# A nanobody against 6-carboxy-5,6,7,8-tetrahydropterin synthase

The starting design is a nanobody that sets all three of its CDR loops against 6-carboxy-5,6,7,8-tetrahydropterin synthase from Leptospiraceae.

Target sequence: MFFREAGKFYIRIEERFESSHFLYKYFPDGSDEPIHGHSFKVEVYLSGKKNIGEDGISFDFLTSKKRLRALVAELDHILINEHSDFKKTNPTSENLARWFYSGLKESVHGAEGKVERIVIHEGPENLAFFEPAQG

Starting nanobody: QVKLQESGGGLVQPGESLTLSCAVSVRVQALAIAGWYRQAPGKQREMVASIDMFGNIDYLDSVKGRFTVSRDNTKNTVKLQMNSLKPEDTAIYYCNAKRKIKAVYYNYWGQGTQVTVSS

Predicted complex (target, then binder):
């Protein structure tokens, strides 16, 4: 092993999708937002083993990327409000971030990994992010 | 299941106009793509016009400038305005919609409506 420094490795993976949504009771008068579309980007920050083993791999990010693509495929080109998980939950960037976390959190257990942060970009300038609570 | 029902076909003279309408059994904004195909006798079915959920439109080259596809969110329909009709536009016109459910595209067709432009 050429390096012995202790540390924590982080990997970012990302995907993009196009979807429409509206926010229930968005306006001050209690009316709903009109249906509109966004270009979304989801970024996922993952951590793995504290020390890289002899193979030099902290964890298999290709498996995590595949799972992320599957979750994105559920949302891409739909009206998100019609997805079963958003029937009673406004599809805000905040709630999308939590949704991605819920769908990803178990995908990293076999790699001793953790989902550290989910970032949802709604267009070029707006984002929300979610970090799971520490136990 | 998405059910599609066309209306508005008929017999017209060259140069006249028709509006086809397709009633959709789900919210029209939830369709990933919707549009119109046509099939003349002895020919293969061809795409005439499509509109996706973001408003991107594609037309068959021979109908550009004469035909307009749109969604009517109030009436929950997909419409095809056909202007300057020609005998070569004679065909059965089919409403088509694609809906994505659990990452899979499902394709739905109407029964068709006859458009005849006399020669």
């Amino acid at each position: 092993m050429f390096f012995r420094e202790a540390g924590k490795f982080y990997i970012r993976i990302e995907e993009r999708f196009e979807s429409s949504h509206f926010l229930y009771k968005y306006f001050p008068d209690g009316s709903d937002e009109p249906i509109h579309g966004h270009s979304f980007k989801v970024e996922v920050y993952l951590s793995g083993k504290k020390n890289i083993g002899e193979d030099g791999i902290s964890f298999d990010f290709l498996t995590s990327k595949k799972r992320l693509r599957a979750l994105v495929a559920e949302l891409d080109h739909i009206l998100i409000n019609e997805h079963s998980d958003f029937k009673k939950t406004n599809p805000t960037s905040e709630n999308l971030a939590r949704w991605f976390y819920s769908g990803l959190k178990e995908s990293v257990h076999g790699a001793e990994g953790k989902v550290e942060r989910i970032v949802i970009h709604e267009g070029p300038e707006n984002l929300a992010f979610f970090e799971p609570a520490q136990g | 299941q998405v059910k599609l029902q066309e209306s508005g076909g008929g017999l017209v003279q060259p140069g006249e106009s028709l509006t086809l309408s397709c009633a959709v059994s789900v919210r029209v904004q939830a369709l990933a793509i919707a549009g119109w195909y046509r099939q003349a006798p002895g020919k293969q079915r061809e795409m005439v016009a499509s509109i996706d959920m973001f408003g991107n439109i594609d037309y068959l080259d021979s109908v550009k400038g004469r035909f307009t596809v749109s969604r009517d969110n109030t009436k929950n329909t997909v419409k095809l305005q056909m202007n300057s009709l020609k005998p070569e536009d004679t065909a059965i016109y089919y409403c088509n919609a694609k809906r994505k459910i659990k990452a899979v595209y499902y394709n739905y067709w109407g029964q068709g409506t006859q458009v005849t432009v006399s020669s």

Numbering is sequential along each chain and follows no antibody scheme. In CDR1, Gln29 and Ala30 rest on the target's Ile35 and Leu79. In CDR2, Met53 lies against target His77 and Ile78, and Phe54 reaches from His77 to the strand residues Glu18 and Ser19. CDR3 forms a salt bridge from Arg99 to target Glu82, hydrogen-bonds through Lys100 to the backbone of target Ala73 and Asp76, and places Ala103 against Ala73.

All structures and outcomes here are computed, and no affinity has been measured. Each trial mutates the best nanobody so far, called the parent, and is compared with it.

## Trial 1: R27E, F54M and R99H

R27E reverses the charge of a residue that grazes target Phe22, Ile35, Leu79 and Glu82. F54M replaces the ring on Glu18, Ser19 and His77, and R99H replaces the salt-bridge partner of Glu82.

The result is a large predicted gain, and the variant becomes the parent. Glu27 settles on Ile35, Met54 lies along Glu18, Gly37 and His38, and His99 hydrogen-bonds to Glu82. Nearby, the binder's Gln29 gains a backbone hydrogen bond to target Ser20, and Met53 reaches Ser19. Less favorably, binder Asp52 approaches the like-charged Glu18, and Ala103 loosens from Ala73. Flexible methionine may fit the strands better than a ring, but this trial cannot divide the credit.

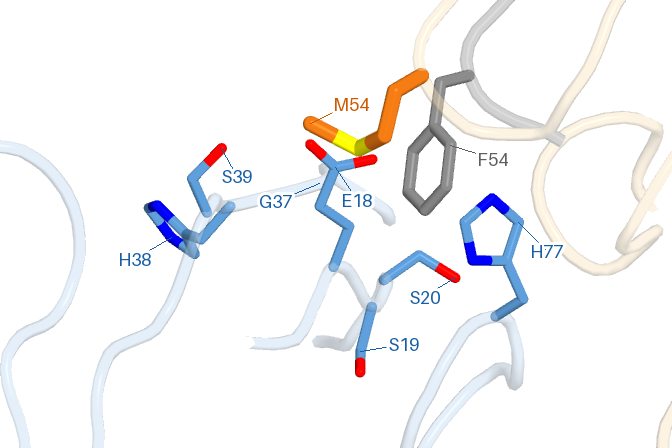
F54M beside target Glu18, Ser19, Gly37, His38 and His77, with the old side chain gray, the new one orange and the target blue. Only one of the repeated predictions is pictured each time, with dashes for its possible hydrogen bonds; the description keeps to bonds found in a majority of the models.

## Trial 2: Y105V

Tyr105, in CDR3, has no lasting contact with the target, and Y105V exchanges it for a smaller, branched residue.

The mutation is predicted to be helpful and is carried forward. Val105 also stays clear of the target, although binder Ala32 now meets His77. The contacts do not explain the gain well, and an indirect effect on loop shape is one possibility.

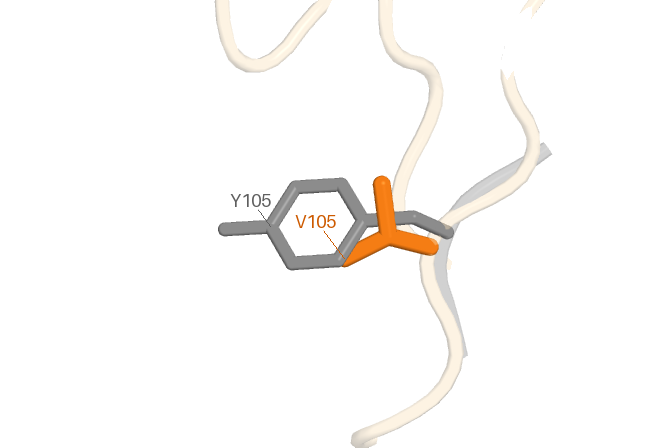
Y105V, with no target residue near enough to be drawn.

## Trial 3: E27G, A30F and K102Y

E27G removes the side chain on target Ile35, and A30F enlarges the one on Leu79. K102Y replaces a lysine that leans on target His83 and hydrogen-bonds to Ser84.

The variant is far less likely to bind, by the model, and the parent stands. No reliable pose emerges. Crowding at Leu79 or the loss of the lysine's polar contact could each be responsible.

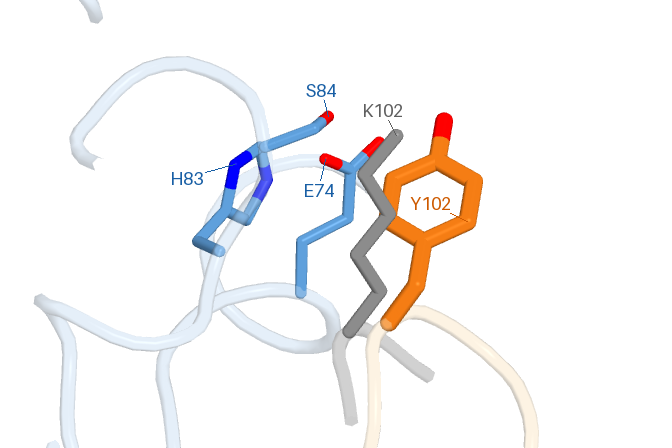
K102Y, overlaid on the parent's pose, near target Glu74, His83 and Ser84.

## Trial 4: A32M, H99R and I101V

A32M lengthens the residue touching target His77. H99R and I101V alter two neighbors of target Glu82, the first hydrogen-bonded to it and the second packed against it.

This set underperforms badly in silico and is dropped, with the binder's placement left uncertain. Arginine at 99 was compatible with the starting pose, so suspicion falls more on methionine crowding His77, though neither is tested alone.

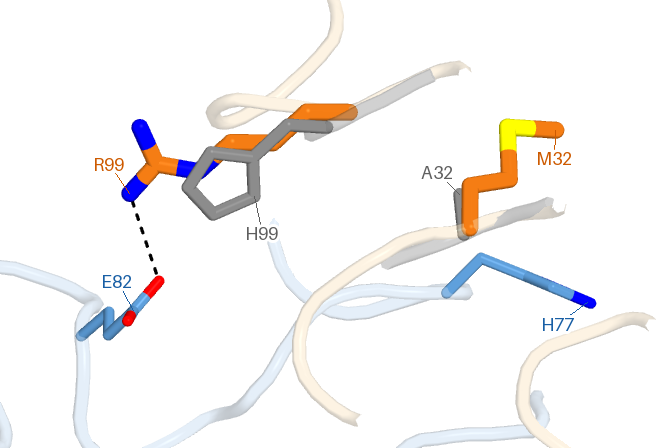
A32M and H99R with target His77 and Glu82.

## Trial 5: A32V and M53P

A32V adds branching next to target His77. M53P puts proline in place of a methionine that spans target Ser19, Ser20, His77 and Ile78.

A large predicted loss follows, with no dependable pose, so the parent is kept. Proline cannot reach from the strand to the loop as methionine does, and it may distort CDR2. Valine could add to the damage.

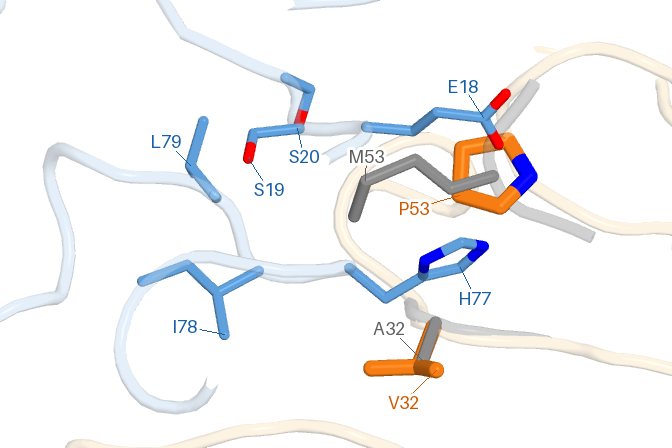
M53P and A32V, overlaid on the parent's pose, near target Ser19, Ser20, His77 and Ile78.

## Trial 6: D52S, K100V and K102D

D52S removes the negative charge near target Glu18. K100V replaces the lysine that bonds to the Ala73 and Asp76 backbone and lies against Asp76 and Ile78. K102D reverses the charge beside His83 and Ser84.

The combination is predicted to be very harmful and is discarded. The model cannot place it with confidence. Losing both lysines near an acidic surface plausibly outweighs any relief of repulsion at Glu18.

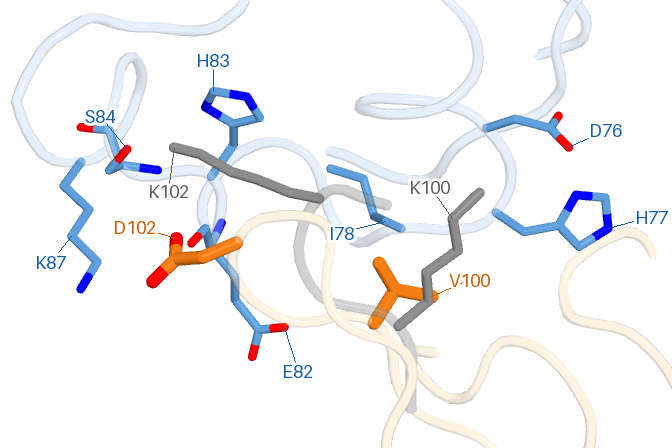
K100V and K102D, overlaid on the parent's pose, near target Asp76, Ile78, His83 and Ser84.

## Trial 7: A32S

A32S adds a hydroxyl to the alanine that rests on target His77.

The variant underperforms the parent in silico and is not kept. Ser32 still touches His77 but gains no hydrogen bond to the target. Partly burying a polar group without a partner may account for the cost.

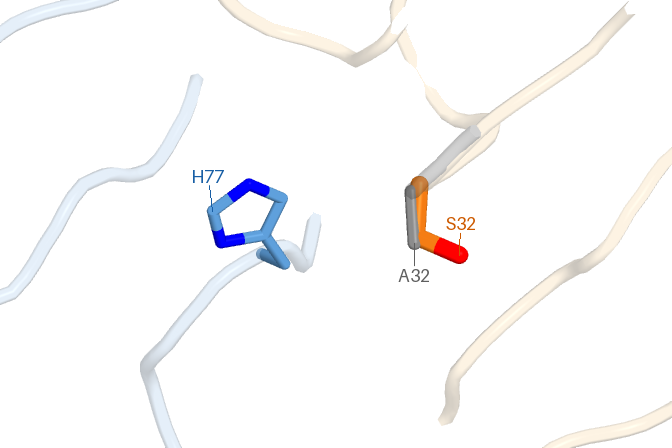
A32S beside target His77.

## Trial 8: N56K and A103M

N56K changes a CDR2 residue that only brushes target Glu18. A103M extends a CDR3 residue that scarcely reaches the helical Ala73 and Glu74.

The pair outperforms the parent in silico, and both mutations are carried forward. Met103 now packs against Ala73 and Glu74, while Lys56 has no persistent target contact and binder Ile101 leaves Glu82. Better coverage of the helix is the visible explanation, although lysine's charge could help at a distance.

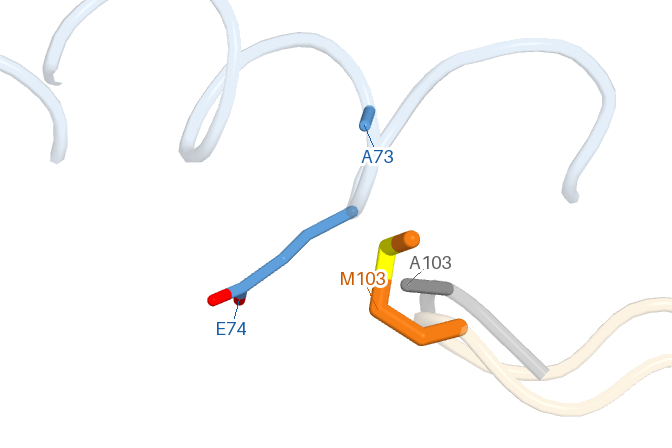
A103M with target Ala73 and Glu74.

## Trial 9: D52Y, M54L and M103F

Asp52, still near target Glu18, now touches and hydrogen-bonds to His77, and D52Y puts a ring in its place. M54L adds a branch against Glu18, Gly37 and His38, and M103F adds a ring against Ala73 and Glu74.

By the model, binding becomes much less likely, and the parent remains. No convincing pose is found. The bulkier or less flexible side chains may fit poorly, but their effects cannot be separated.

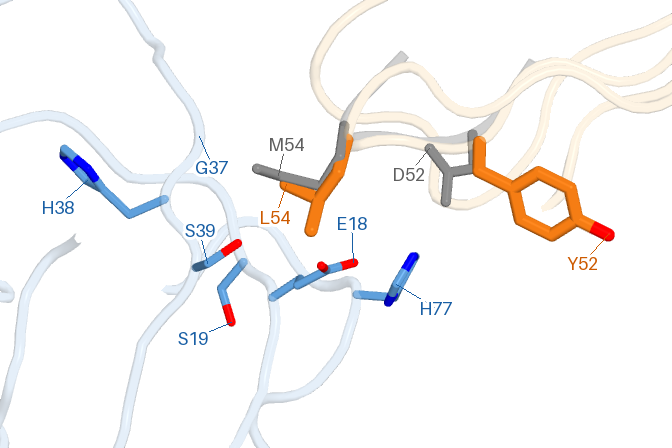
M54L and D52Y, overlaid on the parent's pose, near target Glu18, Gly37, His38 and His77.

## Trial 10: D52E, K100L and K102E

D52E lengthens the acid bonded to target His77. K100L replaces the lysine at Ala73, Asp76 and Ile78, and K102E replaces the one now lying on Glu74 and His83.

The predicted loss is large, the pose is unresolved, and the set is dropped. Leucine's side chain cannot donate hydrogen bonds, and Glu102 would face the like-charged Glu74, so either might be costly.

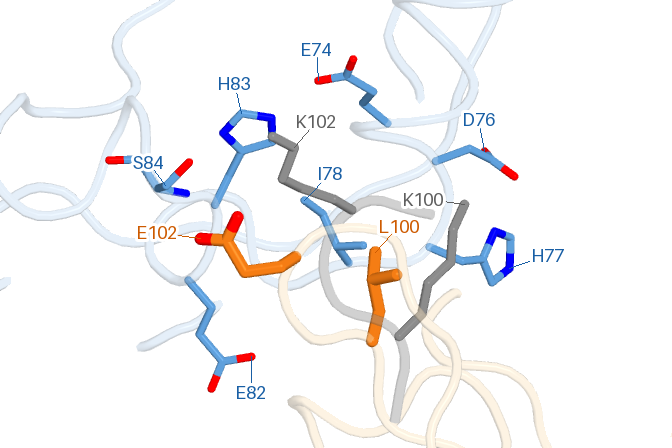
K102E and K100L, overlaid on the parent's pose, near target Glu74, Asp76, Ile78 and His83.

## Trial 11: M54Q

M54Q replaces the methionine on target Glu18, Gly37 and His38 with a polar residue of similar length.

This single mutation is predicted to be very harmful, leaving no trustworthy pose, and is rejected. Length alone evidently does not suffice. The patch seems to favor a nonpolar side chain, perhaps because an amide is costly to strip of water.

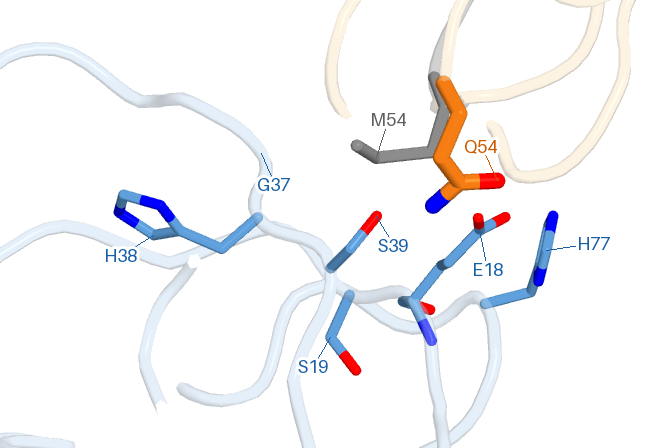
M54Q, overlaid on the parent's pose, near target Glu18, Gly37 and His38.

## Trial 12: K100P

K100P replaces the lysine that hydrogen-bonds to the target's Ala73 and Asp76 backbone and lies along Ile78.

The variant falls far below the parent in silico and is set aside, with no settled placement. Proline removes the charged donor and also constrains CDR3, so either chemistry or loop shape could be the cause.

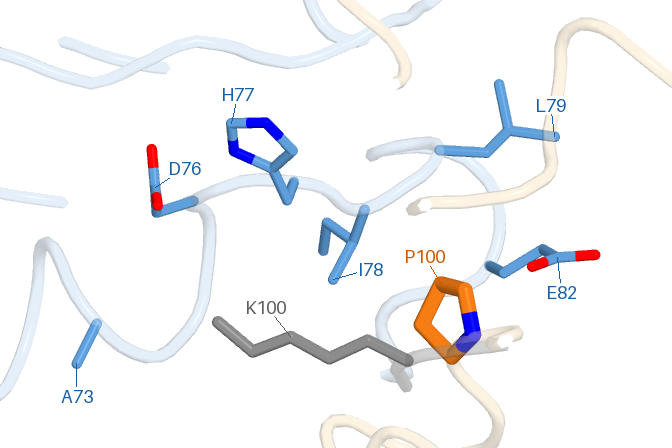
K100P, overlaid on the parent's pose, near target Ala73, Asp76 and Ile78.

## Trial 13: E27G, A30Y and D52Y

E27G strips the side chain from target Ile35, A30Y puts a ring where alanine meets Leu79, and D52Y replaces the aspartate bonded to His77.

A large predicted loss leaves the parent in place, and the model finds no firm pose. The rings may overfill tight sites, but this variant shares changed positions with trials 3 and 9, and none of them isolates a cause.

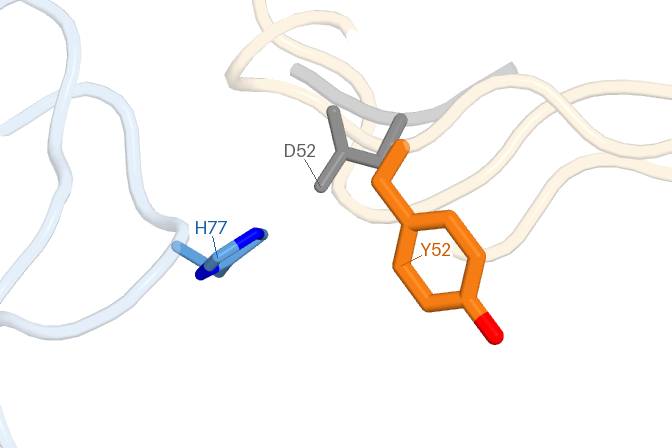
D52Y, overlaid on the parent's pose, beside target His77.

## Trial 14: M54F

M54F restores the original phenylalanine in place of the methionine on target Glu18, Gly37 and His38.

The reversion is less likely to bind, by the model, and methionine stays. Phe54 keeps those contacts and adds Ser19, while binder Gln29 gains a hydrogen bond to the Ile35 backbone. These additions do not explain the loss. The rigid ring may simply fit less well, which suggests that F54M contributed in trial 1.

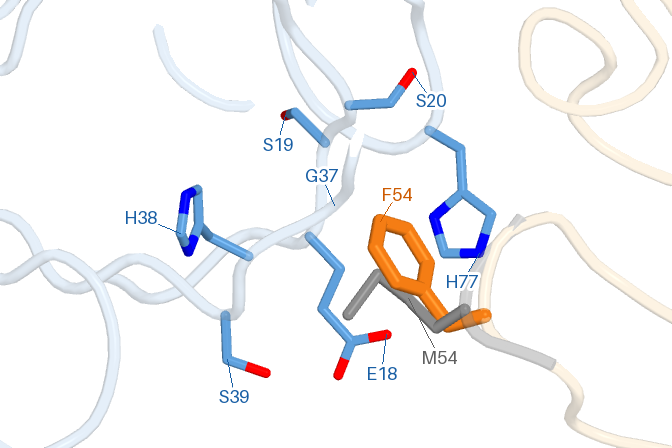
M54F with target Glu18, Ser19, Gly37 and His38.

## Trial 15: K100M

K100M keeps a long, unbranched chain at the site contacting target Ala73, Asp76 and Ile78, but removes the charged tip.

The mutation is predicted to be severely harmful and is not adopted. No credible pose remains. Methionine should preserve backbone freedom and much of the packing, so the result points to lysine's ammonium group, which probably bonds to backbone carbonyls at the end of the target helix.

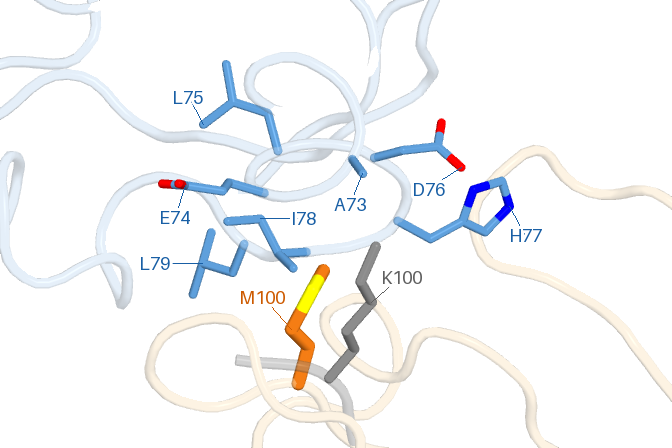
K100M, overlaid on the parent's pose, near target Ala73, Asp76 and Ile78.

## The final design

The best design comes from trial 8 and carries R27E, F54M, N56K, R99H, A103M and Y105V. It far outperforms the start in silico, and its interface is predicted with confidence.

Final nanobody: QVKLQESGGGLVQPGESLTLSCAVSVEVQALAIAGWYRQAPGKQREMVASIDMMGKIDYLDSVKGRFTVSRDNTKNTVKLQMNSLKPEDTAIYYCNAKHKIKMVVYNYWGQGTQVTVSS

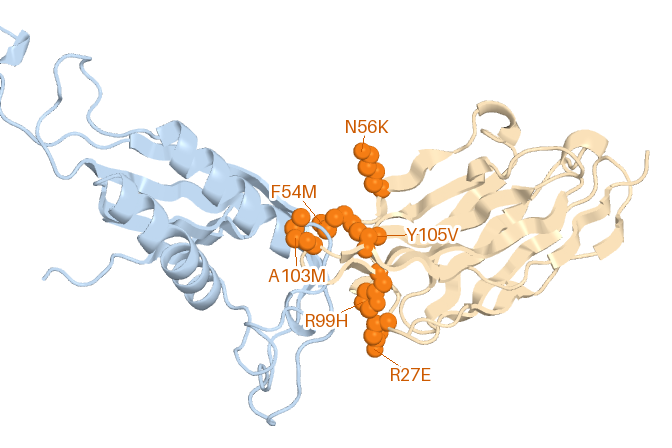
The final complex, with the target pale blue, the binder pale orange and side chains that differ from the start as orange spheres.

## What this target wants

The predictions most clearly favor two binder residues. Lys100 offers a positive hydrogen-bond donor to the target's Ala73 and Asp76 backbone. Met54 lays a flexible, nonpolar chain over Glu18, Gly37 and His38, where phenylalanine does worse and glutamine far worse. At position 32, against His77, alanine is preferred to serine.

Other preferences rest on contacts and combined mutations. Met53 bridges the target's Ser19 and Ser20 to His77 and Ile78, while Met103 and Lys102 cover Ala73, Glu74 and His83. Gln29, Asp52 and His99 hydrogen-bond to target Ser20, His77 and Glu82, respectively, and Glu27 and Ala30 rest on Ile35 and Leu79. Away from the interface, valine is favored over tyrosine at 105.

Above all, the predictions argue against losing the lysine at 100 or making 54 polar. More tentatively, they discourage bulky residues at 30, 32 and 52, proline at 53, and acids at 102.